# Reshaping a minibinder against a Leuconostoc bacteriocin immunity protein

We start with a 94-residue, four-helix minibinder, set against a largely helical face of a bacteriocin immunity protein from Leuconostoc.

The target: MFKNNDQKFLMSFVSNHANLTDAEKNIISKTLNQLNDQHVSQYREMGLLTHSLQILSLNCKLSTDGLLLLKKLHQKDWFVGILYNLRFLR

The starting binder: SDLDEAFEELEEQFDELYEEGEEHGSEDEADEFFEILRDELARPTDKKQVIISLKKIEDKYEKKDEEDSPVGRAAIRLLRAMIDFLEELEEEED

Predicted complex (target, then binder):
């Protein structure tokens, strides 16, 4: 059984942020269910979550907690991208 | 394998830094750290230069920490993990 950093991150976020809307909780819950399936790409599922939150943001339906989650997902994407780039530096 | 484990560890340290900021009401401090990190790593040239840059940031946070700032300590941990990661890669490729 391998650690799932993304699953741990999302579960912790939901536990610590009481002001998520039902729509936001539903999207996060769907992502968590998919992350339990070892046949599903975890990178793709986190991308779908980010995309879903971006759509809510564009429709002005993202809560303060949802905006914070989206910010964290974008910063984590940046950090992961930097790590991959650093790996290939001379 | 070993790189996947190192990557997972770094990702975990990243998440812990954010958690420390939220837990202690220090989210602005966490944001400041990542802004510094982003600025310093905007134009990476080679692993040795990045390691030097990370050590400079680490030294800044060690001198800046007048007390036991949870975010500051988490930042130092992340920086050391990143430096260790790059130093190990450097050794394998030389």
């Amino acid at each position: 059984m391998f650690k799932n950093n993304d699953q741990k991150f999302l579960m912790s976020f939901v536990s610590n942020h009481a002001n998520l809307t039902d729509a936001e909780k539903n999207i996060i819950s769907k992502t968590l269910n998919q992350l339990n399936d070892q046949h599903v790409s975890q990178y793709r599922e986190m991308g779908l979550l980010t995309h879903s939150l971006q759509i809510l943001s564009l429709n002005c339906k993202l809560s303060t907690d949802g905006l914070l989650l989206l910010k964290k997902l974008h910063q984590k994407d940046w950090f992961v991208g930097i790590l991959y780039n650093l790996r290939f530096l001379r | 394998s070993d790189l996947d484990e190192a990557f997972e560890e770094l990702e975990e340290q990243f998440d812990e830094l954010y958690e420390e900021g939220e837990e202690h009401g220090s989210e602005d401090e966490a944001d400041e750290f990542f802004e510094i990190l982003r600025d310093e790593l905007a134009r990476p040239t080679d692993k040795k230069q990045v390691i030097i840059s990370l050590k400079k940031i680490e030294d800044k946070y060690e001198k800046k920490d007048e007390e036991d700032s949870p975010v500051g300590r988490a930042a130092i941990r992340l920086l050391r993990a990143m430096i260790d990661f790059l130093e190990e890669l450097e050794e394998e490729e030389d």

The binder's first helix supplies much of the interface. Its Phe7, Leu10 and Phe14 cover a hydrophobic stretch around target Phe79 and Leu83, while its Asp15 and Glu22 pair with target Lys76 and Lys72. Helix 2 meets target Trp78, and the start of helix 3 holds the target's tail.

Every structure here, and every verdict on whether binding rises, falls or holds, comes from computation rather than experiment. Mutations are always in the binder, and each mutant is compared with the parent sequence, the best design up to that point.

## 1. F7E

We begin in helix 1, where Phe7 rests against target Leu83 and Tyr84. With glutamate there, the mutant comes out about level in the prediction.

Glu7 forms a salt bridge with target Arg87, touches target Phe2, and hydrogen-bonds to the backbone of Phe2 and Lys3. These polar contacts may offset the lost aromatic packing. We keep Phe7.

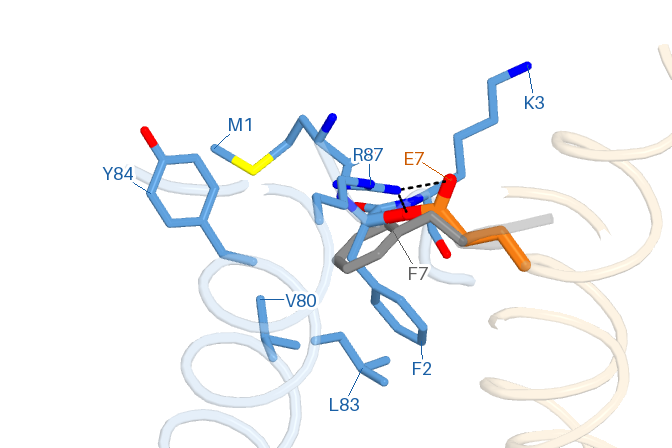
F7E near target Phe2, Lys3, Leu83, Tyr84 and Arg87, with the old side chain gray, the new one orange and target residues blue. Each close-up shows one of several predicted models, with close polar atoms joined by dashes; the discussion ignores those that don't recur across predictions.

## 2. E8G

Next door, Glu8 only grazes target Lys3. Removing its side chain leaves the prediction essentially unchanged.

Gly8 just brushes target Phe2 and Asn5, so there was probably little to lose. The parent sequence stands.

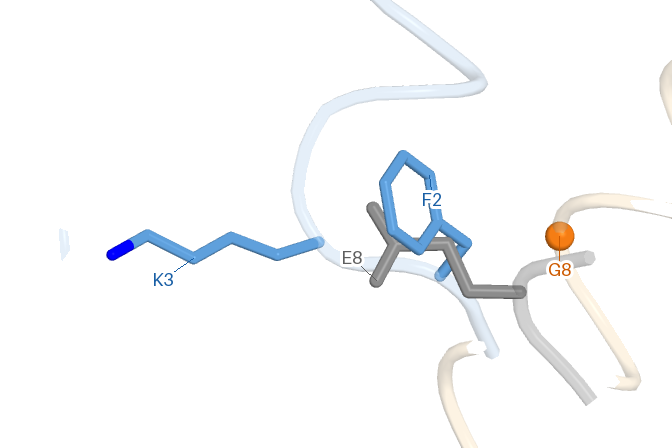
E8G beside target Phe2 and Lys3.

## 3. Y18Q

Further along helix 1, Tyr18 lies against target Lys72 and Gln75 and hydrogen-bonds to the latter. The glutamine mutant comes out ahead in the prediction.

Gln18 keeps the Gln75 bond and adds hydrogen bonding with Lys72, including its backbone. Binder Asp31 and Phe34 now reach target Gln75 too. A slimmer, flexible amide seems to suit this polar spot and may let helix 2 settle closer. Y18Q enters the parent sequence.

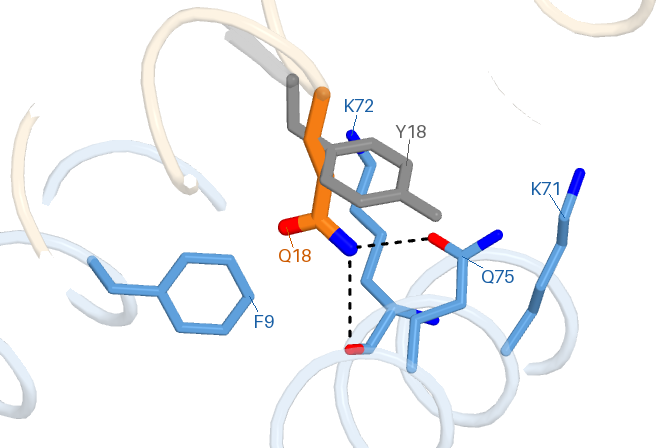
Y18Q among target Phe9, Lys71, Lys72 and Gln75.

## 4. E11F

In the current parent sequence, Glu11 of helix 1 touches target Phe2. Phenylalanine here comes out neither ahead nor behind.

The ring lies against target Lys76, Phe79, Val80 and Leu83. That looks like a good hydrophobic match, and the contacts don't explain why it brings no predicted gain. Glu11 stays.

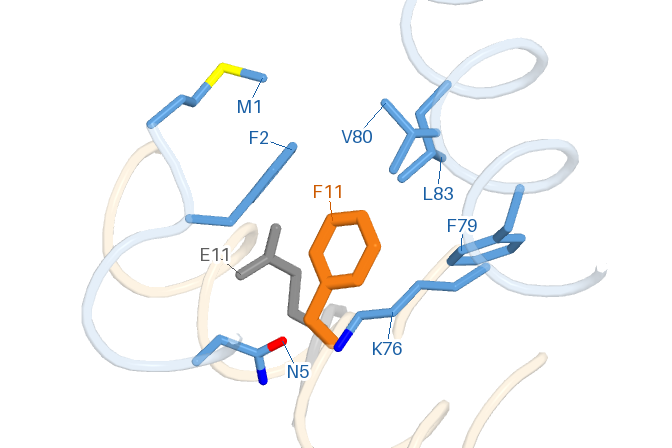
E11F with target Phe2, Lys76, Phe79, Val80 and Leu83.

## 5. D46A/K47R

Loop residue Asp46 skims target Leu89 and Arg90. Lys47, opening helix 3, leans on Leu89 and hydrogen-bonds to the backbone of both. The prediction for this pair is a draw.

Ala46 remains peripheral and Arg47 reproduces the lysine's contacts, though binder Pro44 slips off target Leu89. A hold that relies partly on main-chain atoms plausibly tolerates such swaps. Neither is kept.

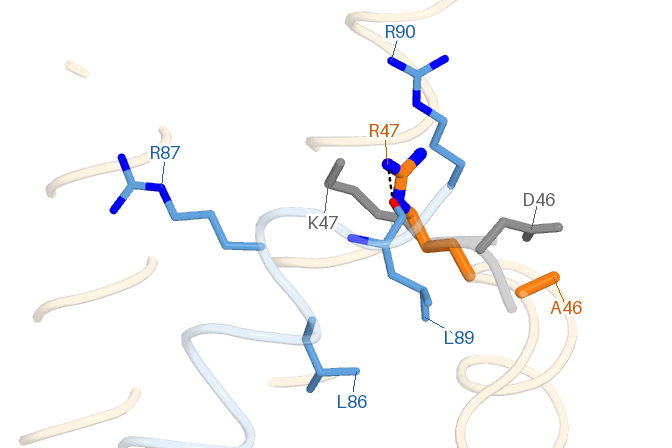
D46A/K47R near target Leu86, Arg87, Leu89 and Arg90.

## 6. E22I/D46T

Glu22, in helix 1, hydrogen-bonds to target His17 and forms a salt bridge with target Lys72, while Asp46 has only its glancing contact with the tail. This mutant comes out far behind in the prediction.

The model finds no reliable placement for the binder, so we cannot read new contacts. Losing the polar links of Glu22 is a possible cause, but the mutations are not separated. Both are dropped.

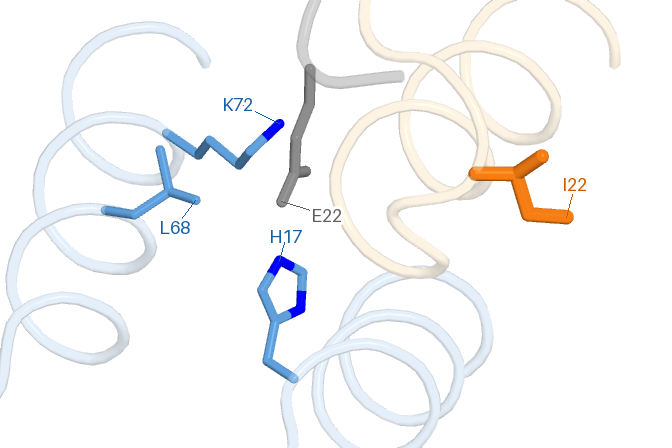
E22I near target His17, Leu68 and Lys72, with the mutant laid onto the earlier design's pose.

## 7. L3K

Near the binder's N-terminus, Leu3 makes faint contact with target Arg87. Lysine makes little difference to the prediction.

Lys3 puts a positive charge near the arginine, but at this edge, water and side-chain flexibility may soften the repulsion. We retain leucine.

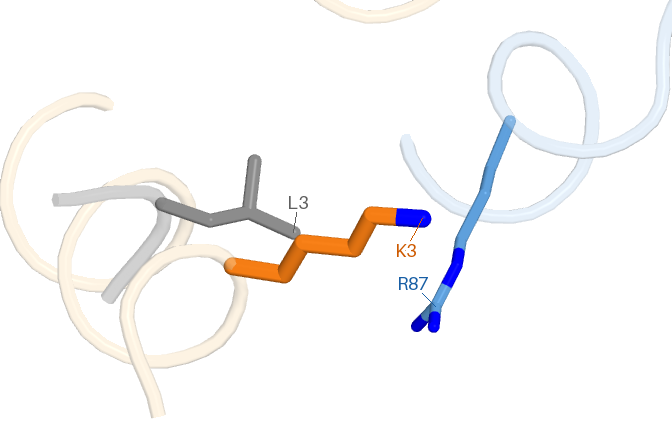
L3K beside target Arg87.

## 8. E11W/F14K/D15E

In helix 1, Glu11 touches target Phe2, Phe14 sits against target Gln75, Lys76 and Phe79, and Asp15 pairs with Lys76. The prediction puts the triple mutant far behind.

No trustworthy pose emerges. F14K is a natural suspect, since it replaces a central hydrophobic group with a positive charge beside a target lysine, but the bulky tryptophan or longer acid could contribute. We carry none forward.

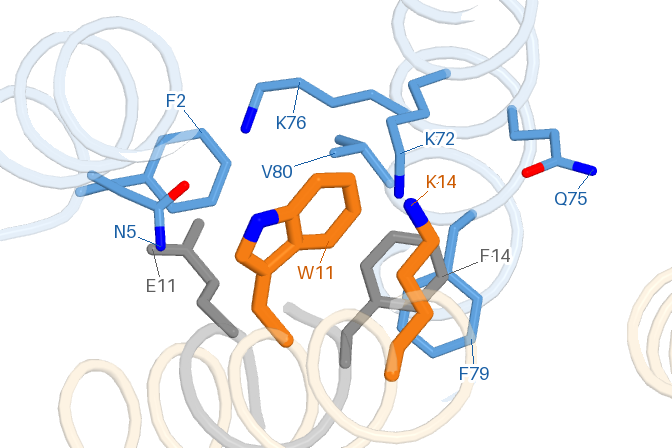
E11W/F14K near target Phe2, Gln75, Lys76, Phe79 and Val80.

## 9. E19I/E93Q

Glu19 in helix 1 hardly reaches target Ser12 and Lys72, and Glu93 in helix 4 is just as loosely associated with target Leu89. Together, the mutations come out ahead in the prediction.

Ile19 nestles against target Lys8 and Phe9, while Gln93 stays marginal. Binder Gln18 also gains Phe9, though it loses its packing against target Lys72, and binder Glu22 gives up its hydrogen bond to target His17. New hydrophobic contact on the target's first helix is the likelier explanation, but neither mutation is tested alone. Both join the parent sequence.

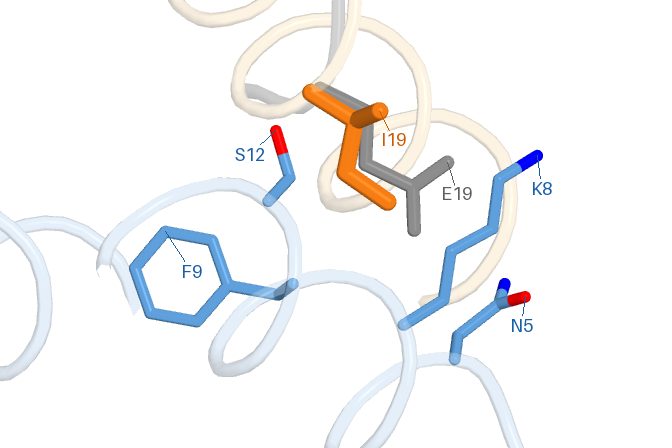
E19I with target Asn5, Lys8, Phe9 and Ser12, the old binder laid onto the new pose.

## 10. D15S/D46T

Asp15 now touches target Asn5 and pairs with target Lys76, but also lies near the like-charged target Asp6. Asp46 rests on target Arg90. The mutant ends up roughly even with the parent sequence.

Ser15 hydrogen-bonds to Lys76, and Thr46 keeps the Arg90 contact. Losing a salt bridge may be balanced by relieving repulsion. Neither is adopted here, though the tolerance of Thr46 points toward E22I as the trouble in mutant 6.

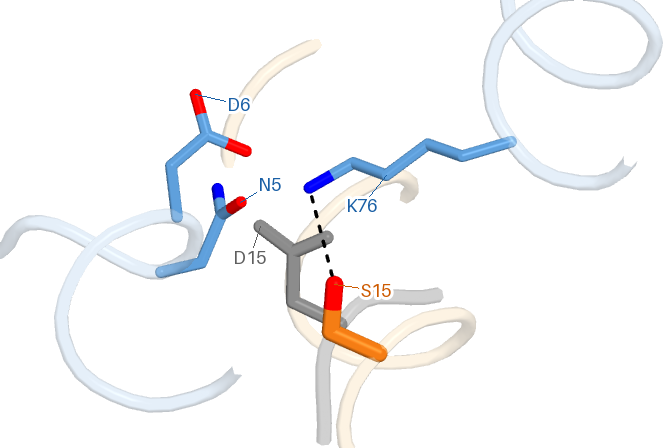
D15S with target Asn5, Asp6 and Lys76.

## 11. E27F/L86F

Glu27, in helix 2, hydrogen-bonds to target His17 and forms a salt bridge with target Lys72. In helix 4, binder Leu86 touches the target's own Leu86. With both turned to phenylalanine, the design falls far behind in the prediction.

Phe27 trades its polar links for packing against target Leu68, Lys71 and Lys72, and Phe86 adds target Leu83. Meanwhile, binder Leu3, Leu10 and Asp15 lose contacts. The rings may push helix 1 out of its seat, though we cannot say which is responsible. Both are discarded.

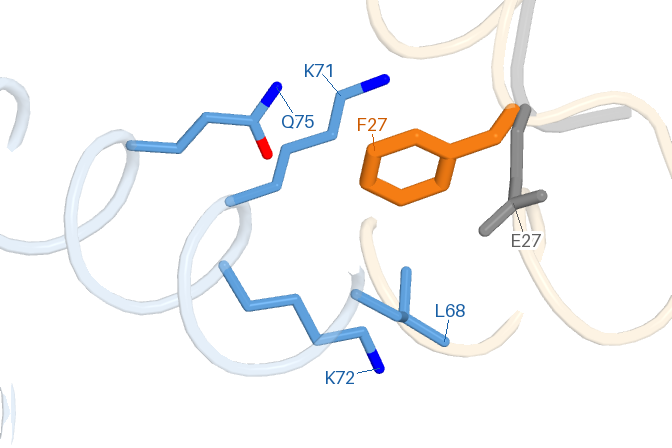
E27F near target Leu68, Lys71, Lys72 and Gln75, the old binder laid onto the new pose.

## 12. D15S/E22I/F34I

Asp15 still sits between target Asn5, Asp6 and Lys76. Glu22 now lies against target Phe9, Phe13 and Lys72, hydrogen-bonding to Ser12 and the Phe13 backbone. Phe34, in helix 2, touches target Gln75. This combination comes out far ahead in the prediction.

Ile22 fits among target Phe9, Ser12, Phe13, Asn16, His17 and Lys72. Ser15 hydrogen-bonds to target Asn5 and Lys76, Ile34 keeps Gln75, and binder Gln18 gains a hydrogen bond to Lys76.

Why does E22I appear in such opposite results? Since mutant 9, position 22 has faced aromatic rings, which plausibly suit isoleucine better than its earlier, more polar surroundings. Its companion mutations differ too, so the credit belongs to the trio, which enters the parent sequence.

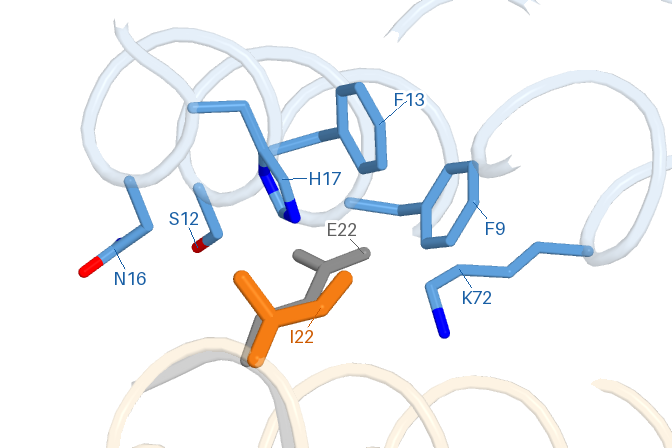
E22I among target Phe9, Ser12, Phe13, Asn16, His17 and Lys72.

## 13. E16T

Glu16, in helix 1, hydrogen-bonds to target Asn5 and pairs with target Lys8. The prediction holds steady with threonine.

Thr16 has no lasting contact with the target, suggesting that those polar links add little. Glu16 remains.

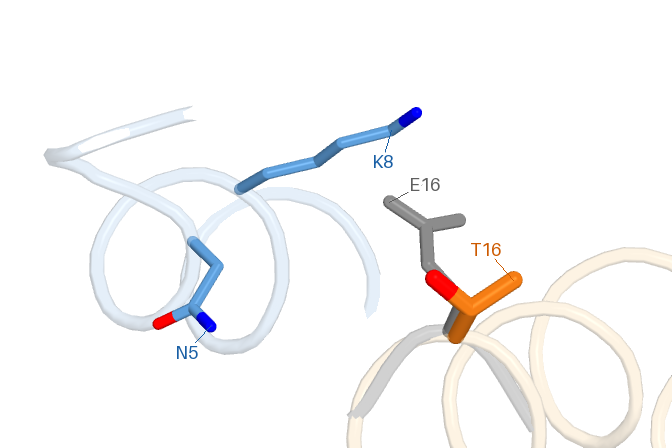
E16T near target Asn5 and Lys8.

## 14. E27S

We return to Glu27, still linked to target His17 and Lys72. Serine comes out on a par with it.

Ser27 hydrogen-bonds to Lys72, while binder Ile22 loses touch with His17. The salt bridge appears dispensable, so its loss alone probably does not explain mutant 11. The parent sequence is unchanged.

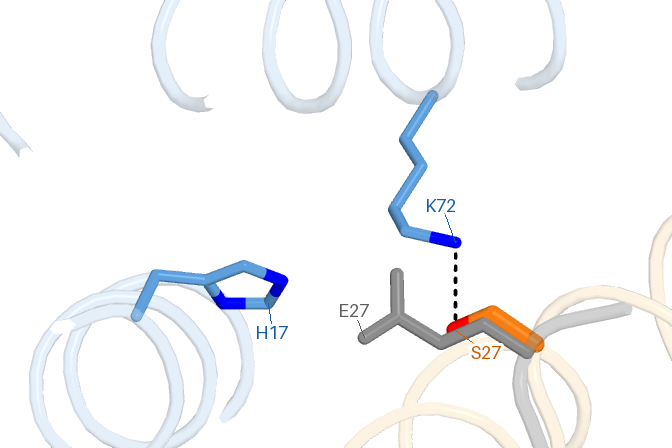
E27S beside target His17 and Lys72.

## 15. F14L/R38K

Phe14 contacts target Gln75, Lys76 and Phe79, and Arg38 in helix 2 lies along target Trp78. The prediction scarcely distinguishes this mutant from the parent sequence.

Leu14 keeps Lys76 and Phe79, and Lys38 keeps Trp78. Position 14 seems to need hydrophobic character more than an aromatic ring. Neither mutation is taken up.

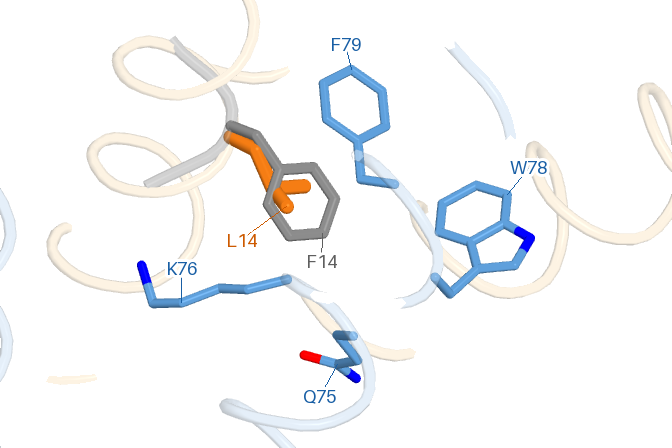
F14L with target Gln75, Lys76, Trp78 and Phe79.

## 16. E11I/S15N

Glu11 now touches target Val80, and Ser15 hydrogen-bonds to target Asn5 and Lys76. Once more, the prediction is about even.

Ile11 adds target Leu83, while Asn15 bonds to target Asn5 and Asp6 and rests against Lys76. As in mutant 4, extra hydrophobic contact at position 11 brings no evident reward. We keep the parent sequence.

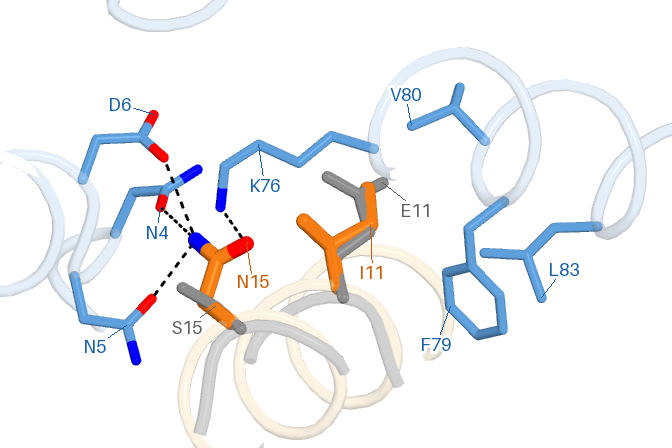
E11I/S15N near target Asn5, Asp6, Lys76, Val80 and Leu83.

## 17. E16Q/D31F

Glu16 has its links to target Asn5 and Lys8. Asp31, in helix 2, forms salt bridges with target Lys71 and Lys72 and hydrogen-bonds to target Gln75. Replacing both acids leaves the mutant level in the prediction.

Gln16 only brushes its former partners, and Phe31 lies against Lys71. Water may compete for these charged contacts, making them cheap to lose. Neither mutation is kept.

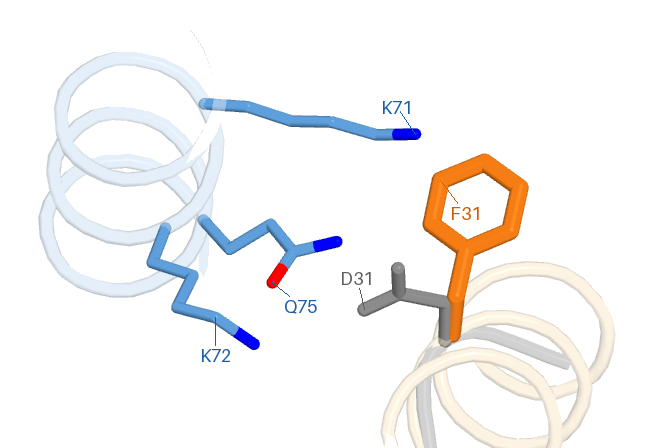
D31F with target Lys71, Lys72 and Gln75.

## What this target wants

The best design is mutant 12, carrying D15S/Y18Q/E19I/E22I/F34I/E93Q. It comes out far ahead of the start in the prediction, with a confidently modelled interface.

Its sequence: SDLDEAFEELEEQFSELQIEGIEHGSEDEADEFIEILRDELARPTDKKQVIISLKKIEDKYEKKDEEDSPVGRAAIRLLRAMIDFLEELEEEQD

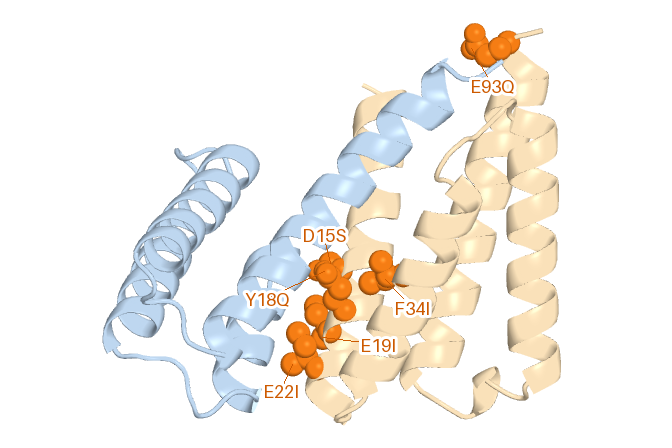
The final complex, with the target pale blue, the binder pale orange and side chains that differ from the start as orange spheres.

The predictions favor a binder anchored by helix 1. Its positions 10 and 14 put hydrophobic side chains on target Phe79, backed by binder Leu78 and Met82, and either phenylalanine or leucine serves at 14. Glutamine is favored over tyrosine at 18, hydrogen-bonding around target Lys72, Gln75 and Lys76, and a small polar residue fits at 15. Isoleucines at 19 and 22 cover the patch around target Phe9, although both arrive with other mutations, and Ile22 is favored only in a design that already has Ile19.

Beyond that helix, binder Leu37 and Arg38 meet target Trp78, and lysine or arginine at 47 holds the backbone of the target's tail. Binder positions 3, 7, 8, 11, 16, 31 and 46 tolerate the changes tried, and several salt bridges can go without predicted cost.

The predictions argue against the combination that puts lysine at 14 beside tryptophan at 11 and glutamate at 15, and against paired phenylalanines at 27 and 86. They favor matching each side chain to the surface it currently faces over simply adding bulk or charge pairs.